The target is a cohesin domain-containing protein from a Chloroflexota bacterium.

Target sequence: MAPSADFGPDSIGAATLYLELASGRVAPGQELNVNVLLNPGPVGISGVQFRLNVSPEEFDQLGISPGALLGPDPLEVNQPDEEEGVALFALARRGPSPNSTIGGPVATIRVSLAAGVLPDTTVTLALEDIIIADQEARRMTGVVLGPPLELMVIAAP

Starting minibinder: MKLEINIKKDGHEAFKENKEEILKYVSPKQLKLVKELFLFFKPGDVIVLDVDKNGEIKKVEKIK

This is the structural model for those sequences.
């Protein structure tokens, strides 16, 4: 059986995927731009998938755009579903993947808090269904996902 | 051209199952990209690859 190399074991990695926003507070009607950041381990990254999950009653205008981490013109799978409050997003680097330990943004999530959400409540953005691929297109194990982003809703200024 | 693929298995097994058909249209130079794409899909998914005349994948859509 000669071709087993294509189906070797998953790679072991230490990559971290997390959400970043400067403020823990949001007002009804406010647009948010949330960074999705990846800290790779010692192994280069050629692909990332995640699913965004939000309450469709609390968030509007769900969109995701690629960041720069995977280089120019990455191959993109981008399937938002605003009615369900979910978005599947994946990027694959084109061409050879350099070995880099420098982290950065893989995506930016753009959402708006619905105008009717009440102050003094908490809203949450969460990622799920994470897949990270190394330079050999192997699924990375040991990936650490940061906590959901929790925001306190405040009164509109 | 557009190549429709019904995903019936996970990850690398799906890649192995579809590799020969894909290589009829997609350049062998893109084989690593193809292998990686199959990590992103689950059984029951239907995807469409938009492949140009040079065998380069220009776009991937999940239609189901």
């Amino acid at each position: 059986m000669a071709p087993s190399a294509d189906f070797g074991p998953d790679s072991i990695g230490a990559a971290t995927l997390y959400l970043e926003l400067a403020s823990g507070r949001v007002a009804p009607g406010q647009e948010l731009n949330v960074n999705v950041l990846l800290n790779p381990g010692p192994v280069g990254i050629s692909g990332v998938q995640f699913r965004l999950n939000v309450s469709p009653e609390e968030f509007d205008q769900l969109g995701i755009s690629p960041g720069a981490l995977l280089g120019p013109d990455p191959l993109e799978v981008n399937q938002p579903d605003e009615e369900e409050g979910v978005a599947l997003f994946a990027l694959a680097r084109r061409g050879p993947s350099p070995n880099s330990t420098i982290g950065g943004p893989v995506a930016t999530i753009r959402v708006s808090l619905a105008a009717g959400v009440l102050p003094d409540t908490t809203v949450t953005l969460a990622l799920e269904d994470i897949i990270i691929a190394d330079q050999e297109a192997r699924r990375m194990t040991g990936v650490v996902l940061g906590p959901p982003l929790e925001l306190m809703v405040i009164a509109a200024p | 051209m557009k190549l429709e693929i019904n995903i019936k298995k996970d990850g690398h097994e799906a890649f192995k199952e579809n590799k020969e058909e894909i290589l009829k249209y997609v350049s062998p130079k893109q084989l690593k990209l193809v292998k990686e794409l199959f990590l992103f899909f689950k059984p029951g998914d239907v995807i469409v690859l938009d492949v140009d005349k040079n065998g380069e994948i220009k776009k991937v859509e999940k239609i189901k």

All structures and effects described here are computed predictions, plausible but unverified by measurement.

The Glu13Leu mutant is built from the starting design, our first parent, and is predicted to bind neither more strongly nor more weakly. Position 13, in the binder's first helix, only grazes target Phe7 with either side chain, so the hydrophobic leucine probably has little to bury. The parent stays.

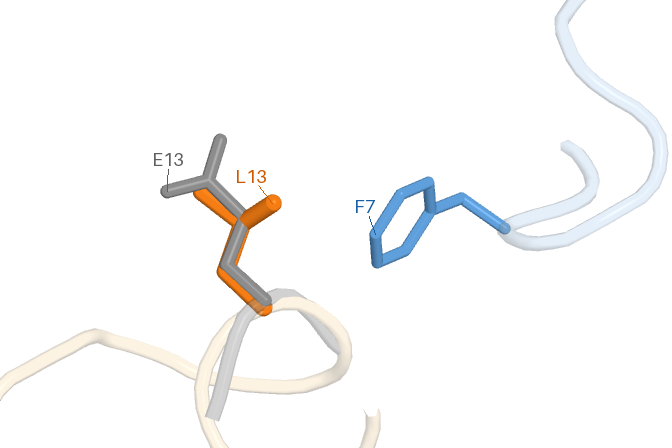
Glu13Leu near target Phe7, with the old side chain in gray, the new one in orange and the target in blue. Only one of the repeated predictions is pictured each time, with dashes for its possible hydrogen bonds; the description keeps to bonds found in a majority of the models.

Phe40Ala + Lys62Met appears to impair predicted binding and is dropped. In the parent, Phe40 of the second helix lies across target Gly47, Val48, Gln49, Ala90 and Ile131, while Lys62 of the third strand meets target Gln79. The mutant cannot be placed reliably on the target. Losing the large ring is a likely cause, though the two mutations are not separated.

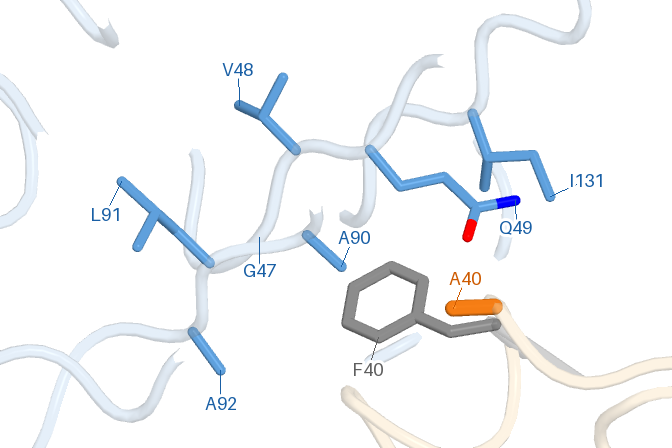
Phe40Ala among target Gly47, Val48, Gln49, Ala90 and Ile131.

Leu33Glu + Phe41Met versus the parent: the predicted advantage goes to the mutant. In the second helix, Leu33 touched target Leu75 and Ala92. Glutamate keeps Leu75, lies against Arg94 and hydrogen-bonds to the Gly95 backbone, a plausible fit for an acid beside a positively charged target loop. Binder loop residue 41 meanwhile loses most of its contact with target Val77. Either mutation could be responsible, and both enter the new parent.

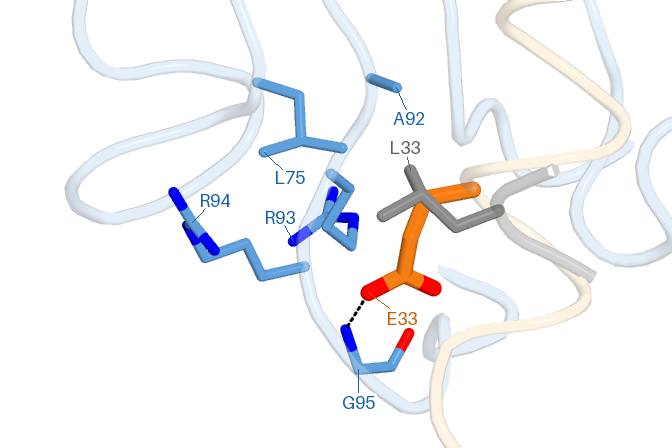
Leu33Glu beside target Leu75, Ala92, Arg94 and Gly95.

Built from this parent, Phe40Glu + Lys42Arg is predicted to be a far weaker binder and is discarded. No dependable bound arrangement emerges. Binder loop residue Lys42 had only brushed target Asp129, so suspicion falls on position 40, where a charge would be costly to bury in the largely nonpolar space the ring filled.

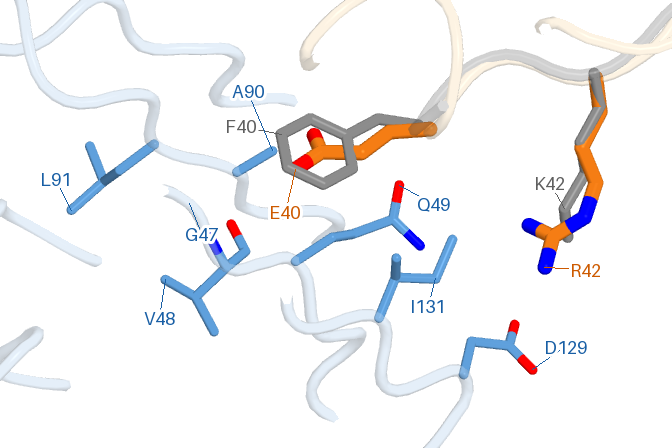
Phe40Glu + Lys42Arg laid onto the parent's pose, near target Gln49, Ala90, Asp129 and Ile131.

Lys62Ile appears to weaken modelled binding, so lysine stays. Isoleucine retains contact with target Val77 and Leu88 and bonds to Gln79 through its backbone, but lacks the lysine side chain's hydrogen bond and packing with Gln79. That may explain the cost, although binder His12 also loses touch with target Phe7.

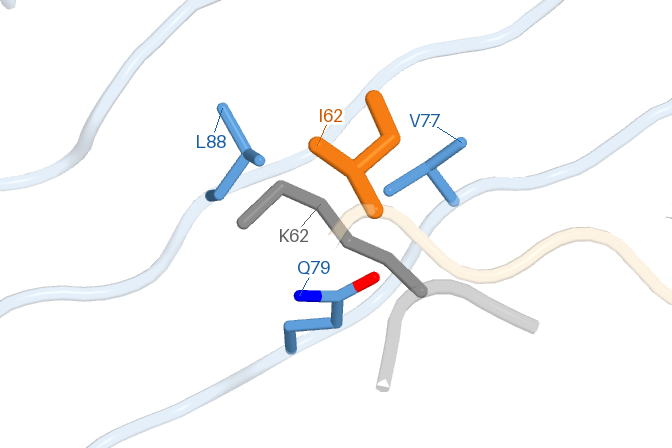
Lys62Ile with target Val77, Gln79 and Leu88.

Glu33Asp + Ile57Leu against the parent: a large predicted advantage to the parent, which is kept. The shorter aspartate still reaches target Arg94 and Gly95 but not Leu75. In a binder loop, Leu57 preserves isoleucine's contact with Leu75 and backbone bond to Arg94. Other contacts come and go, including a lost bond from binder Lys62 to target Gln79, but nothing clearly explains so large a drop.

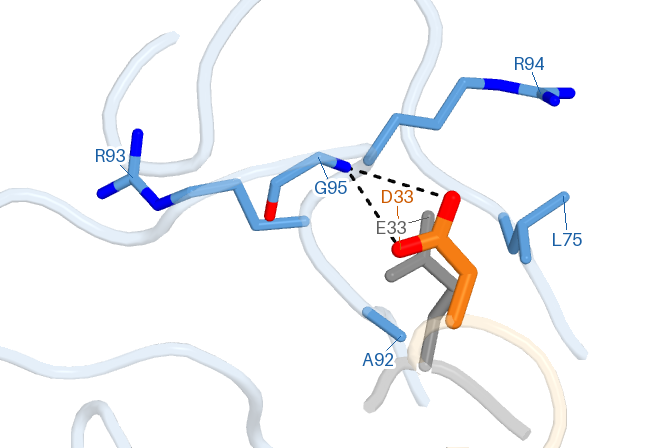
Glu33Asp beside target Leu75, Arg94 and Gly95.

The Glu36Ile mutant, made from the same parent, is predicted to be the stronger binder. This second-helix position gives up a hydrogen bond to target Ser46 and contact with Ala133, while staying against Ser46, Ala92 and Ala137. These small, uncharged neighbors probably suit a branched hydrocarbon better than a carboxylate that must shed water. Elsewhere, binder Lys32 trades a bond to target Arg93 for one to Ser97, and binder Lys62 loses its side-chain bond to target Gln79. Ile36 is carried forward.

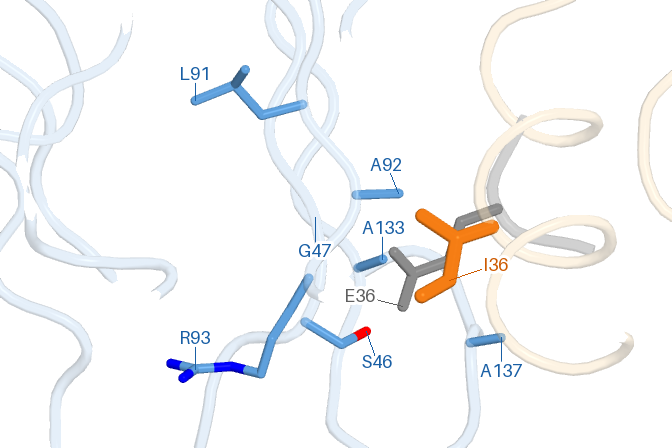
Glu36Ile among target Ser46, Ala92, Ala133 and Ala137.

Phe40Leu + Val60Ala appears to impair predicted binding severely and is rejected. Leu40 reaches most of the ring's target partners but misses Ala90. In the third strand, Ala60 gives up valine's packing against target Leu75 and Val77. Both changes remove nonpolar bulk, and new polar contacts, including a salt bridge from binder Lys42 to target Asp129, apparently cannot compensate.

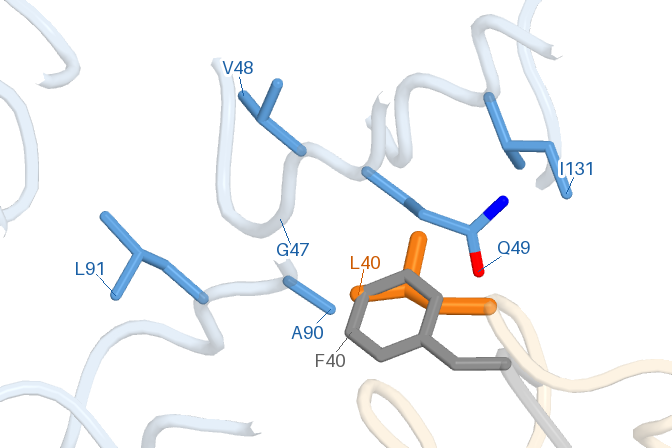
Phe40Leu with target Gly47, Val48, Gln49, Ala90 and Ile131.

Lys62Ile versus the parent that now carries Ile36: a predicted tie, and the parent stays. Isoleucine again keeps target Val77, Leu88 and the backbone bond to Gln79. This time the lysine has no side-chain hydrogen bond to lose, which may be why the same mutation was costly earlier and is neutral here.

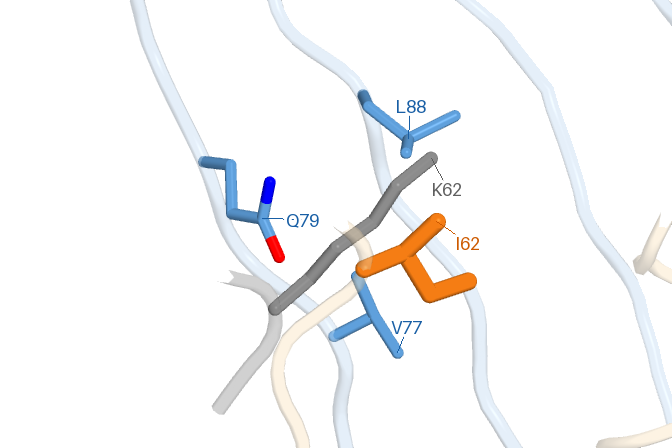
Lys62Ile next to target Val77, Gln79 and Leu88.

His12Trp + Glu33Met, built on the same parent, is the weaker binder in the model and is set aside. In the first helix, Trp12 exchanges histidine's hydrogen bond to the target Ala137 backbone for contact with Phe7. Met33 still touches target Leu75 and Arg94 but loses the bond to Gly95. Both give up a polar link to the target's backbone, and either loss could matter.

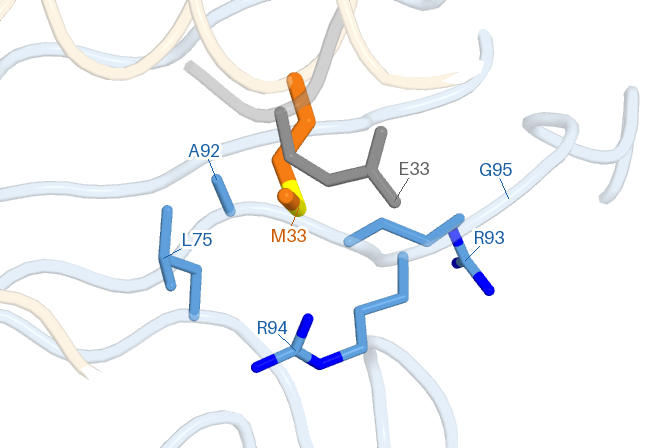
Glu33Met beside target Leu75, Arg94 and Gly95.

Glu33Leu + Leu39Ile appears to reduce predicted binding, and neither mutation is kept. Restoring Leu33 recovers target Ala92 at the expense of Arg94 and the Gly95 bond. Along the same helix, residue 39 shifts from target Ala133 to Ala137 while keeping Arg138. The result fits a preference for glutamate at 33, though Ile39 may contribute.

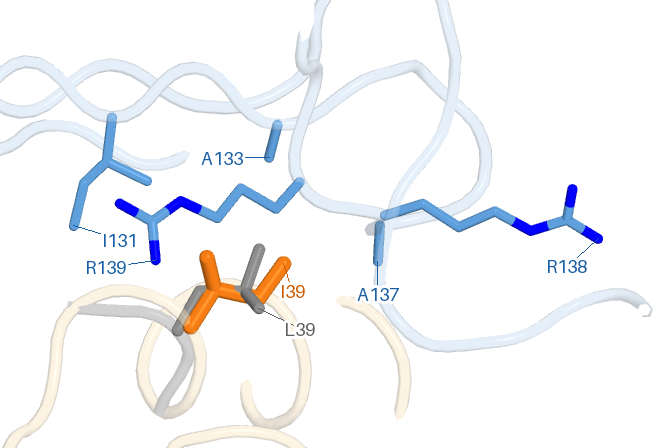
Leu39Ile near target Ala133, Ala137 and Arg138.

Ile36Gln + Leu39Asn compared with the parent: the prediction favors the parent by a wide margin, so it stays. Gln36 keeps target Ala92 and gains Gly47 but leaves Ser46 and Ala137. Asn39 trades leucine's contacts with target Ala133 and Arg138 for hydrogen bonds to Ala137 and Arg139. Such bonds largely replace ones already made with water, and probably do not repay the lost hydrophobic packing.

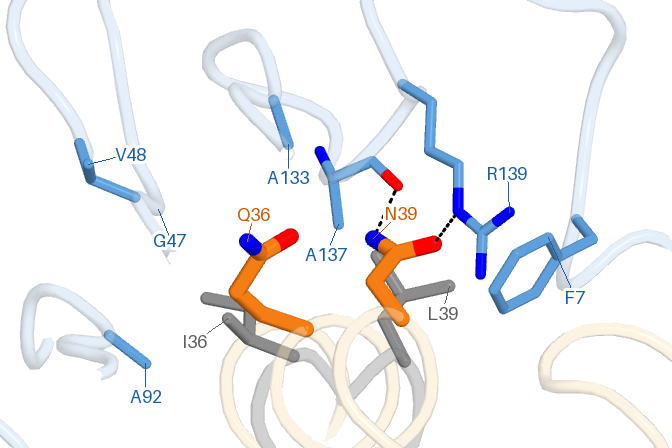
Ile36Gln + Leu39Asn with target Gly47, Ala92, Ala137 and Arg139.

Made from the parent, Lys35Glu + Lys64Leu is predicted to bind more strongly. Second-helix residue 35 touches target Ala137 before and after, and the binder's terminal residue 64 makes no lasting contact either way. Among shifts elsewhere, binder Lys32 leaves target Ser97 and forms a salt bridge with Glu136. The nearby charge reversal may help position that lysine, but neither mutation is tested alone. Both join the parent.

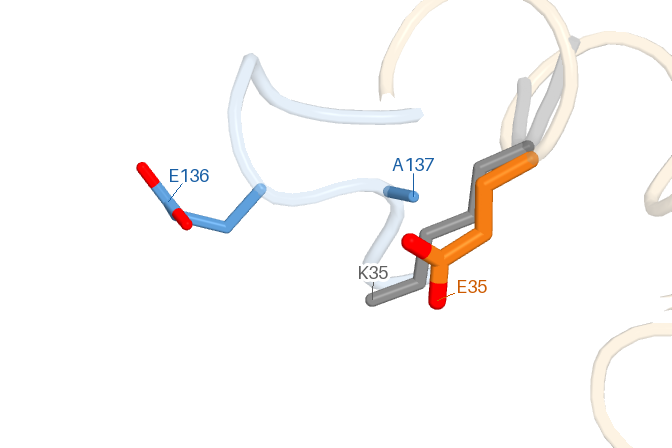
Lys35Glu beside target Glu136 and Ala137.

Phe40Leu + Met41Phe appears to damage modelled binding heavily and is dropped. Leu40 loses target Gly47, Val48 and Leu91, while the restored Phe41 regains Val77. Leucine at 40 has now accompanied a steep decline with two different partner mutations, suggesting that it cannot replace a broad, flat ring on these target strands.

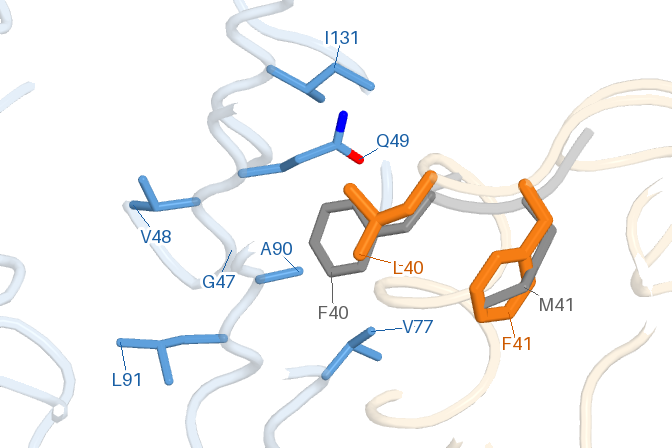
Phe40Leu + Met41Phe with target Gly47, Val48, Val77 and Leu91.

Lys32Thr + Lys62Tyr versus the parent: the predicted advantage lies with the parent, which is retained. In the second helix, the short Thr32 loses the salt bridge to target Glu136 and only skims that loop. Tyr62 keeps target Val77, Leu88 and the backbone bond to Gln79, much as isoleucine did in the tie. Position 32 is therefore the likelier, though unproven, cause.

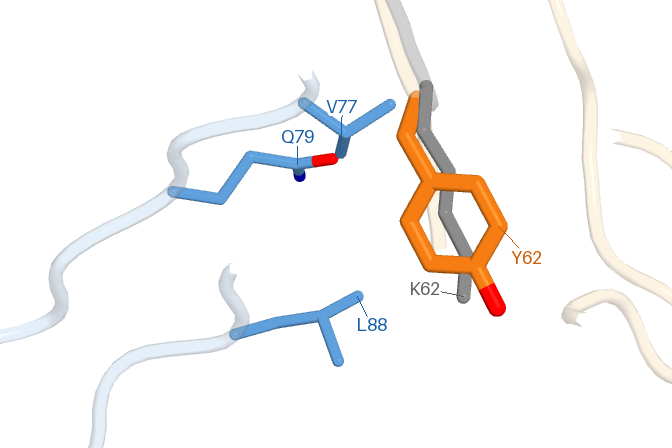
Lys62Tyr with target Val77, Gln79 and Leu88.

Val60Ala + Lys62Ile appears to lower predicted affinity, leaving the parent in place. Val60 rested against target Leu75, which alanine scarcely reaches, while Ile62 again loses packing with target Gln79 but keeps the backbone bond. Since Lys62Ile alone was neutral in a similar parent, shrinking residue 60 is the more probable problem.

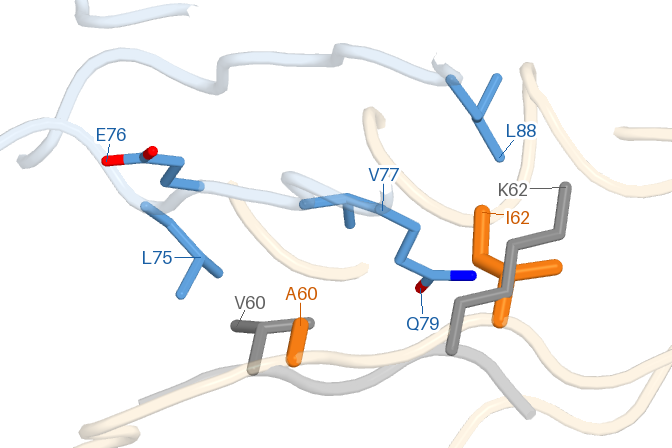
Val60Ala + Lys62Ile along target Leu75, Glu76, Val77, Gln79 and Leu88.

The best design overall carries Leu33Glu + Lys35Glu + Glu36Ile + Phe41Met + Lys64Leu. It is predicted to bind far better than the starting design, with a confidently modelled interface.

Final sequence: MKLEINIKKDGHEAFKENKEEILKYVSPKQLKEVEILFLFMKPGDVIVLDVDKNGEIKKVEKIL

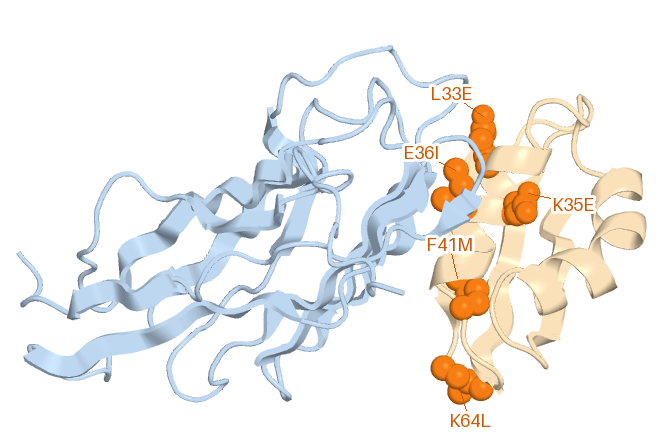
The final complex, with the target in pale blue, the binder in pale orange and side chains that differ from the start as orange spheres.

For this target, the predictions favor a binder helix that lays a nonpolar face on the target's strands. Binder position 40 wants phenylalanine over target Gly47, Val48, Gln49, Ala90, Leu91 and Ile131. Position 36 prefers isoleucine to glutamate against target Ser46, Ala92 and Ala137, the only gain traced to a single mutation. Binder Leu39 adds nonpolar contact with target Ala137, while binder Leu37, Ile57 and Val60 gather around target Leu75.

Polar contacts are favored at the target's loops: binder Glu33 with target Arg94 and Gly95, binder Lys32 with target Glu136, and binder His12 with the target Ala137 backbone. Binder Glu35 may help indirectly. Position 62 bonds to target Gln79 through its backbone and can tolerate isoleucine in some settings, but nothing tried there beats lysine.

The predictions argue against smaller or charged residues at 40, polar residues at 36 and 39, alanine at 60, and replacing Lys32 or Glu33, even the latter with aspartate. Most of these cautions come from paired mutations, so they are less certain for any one position.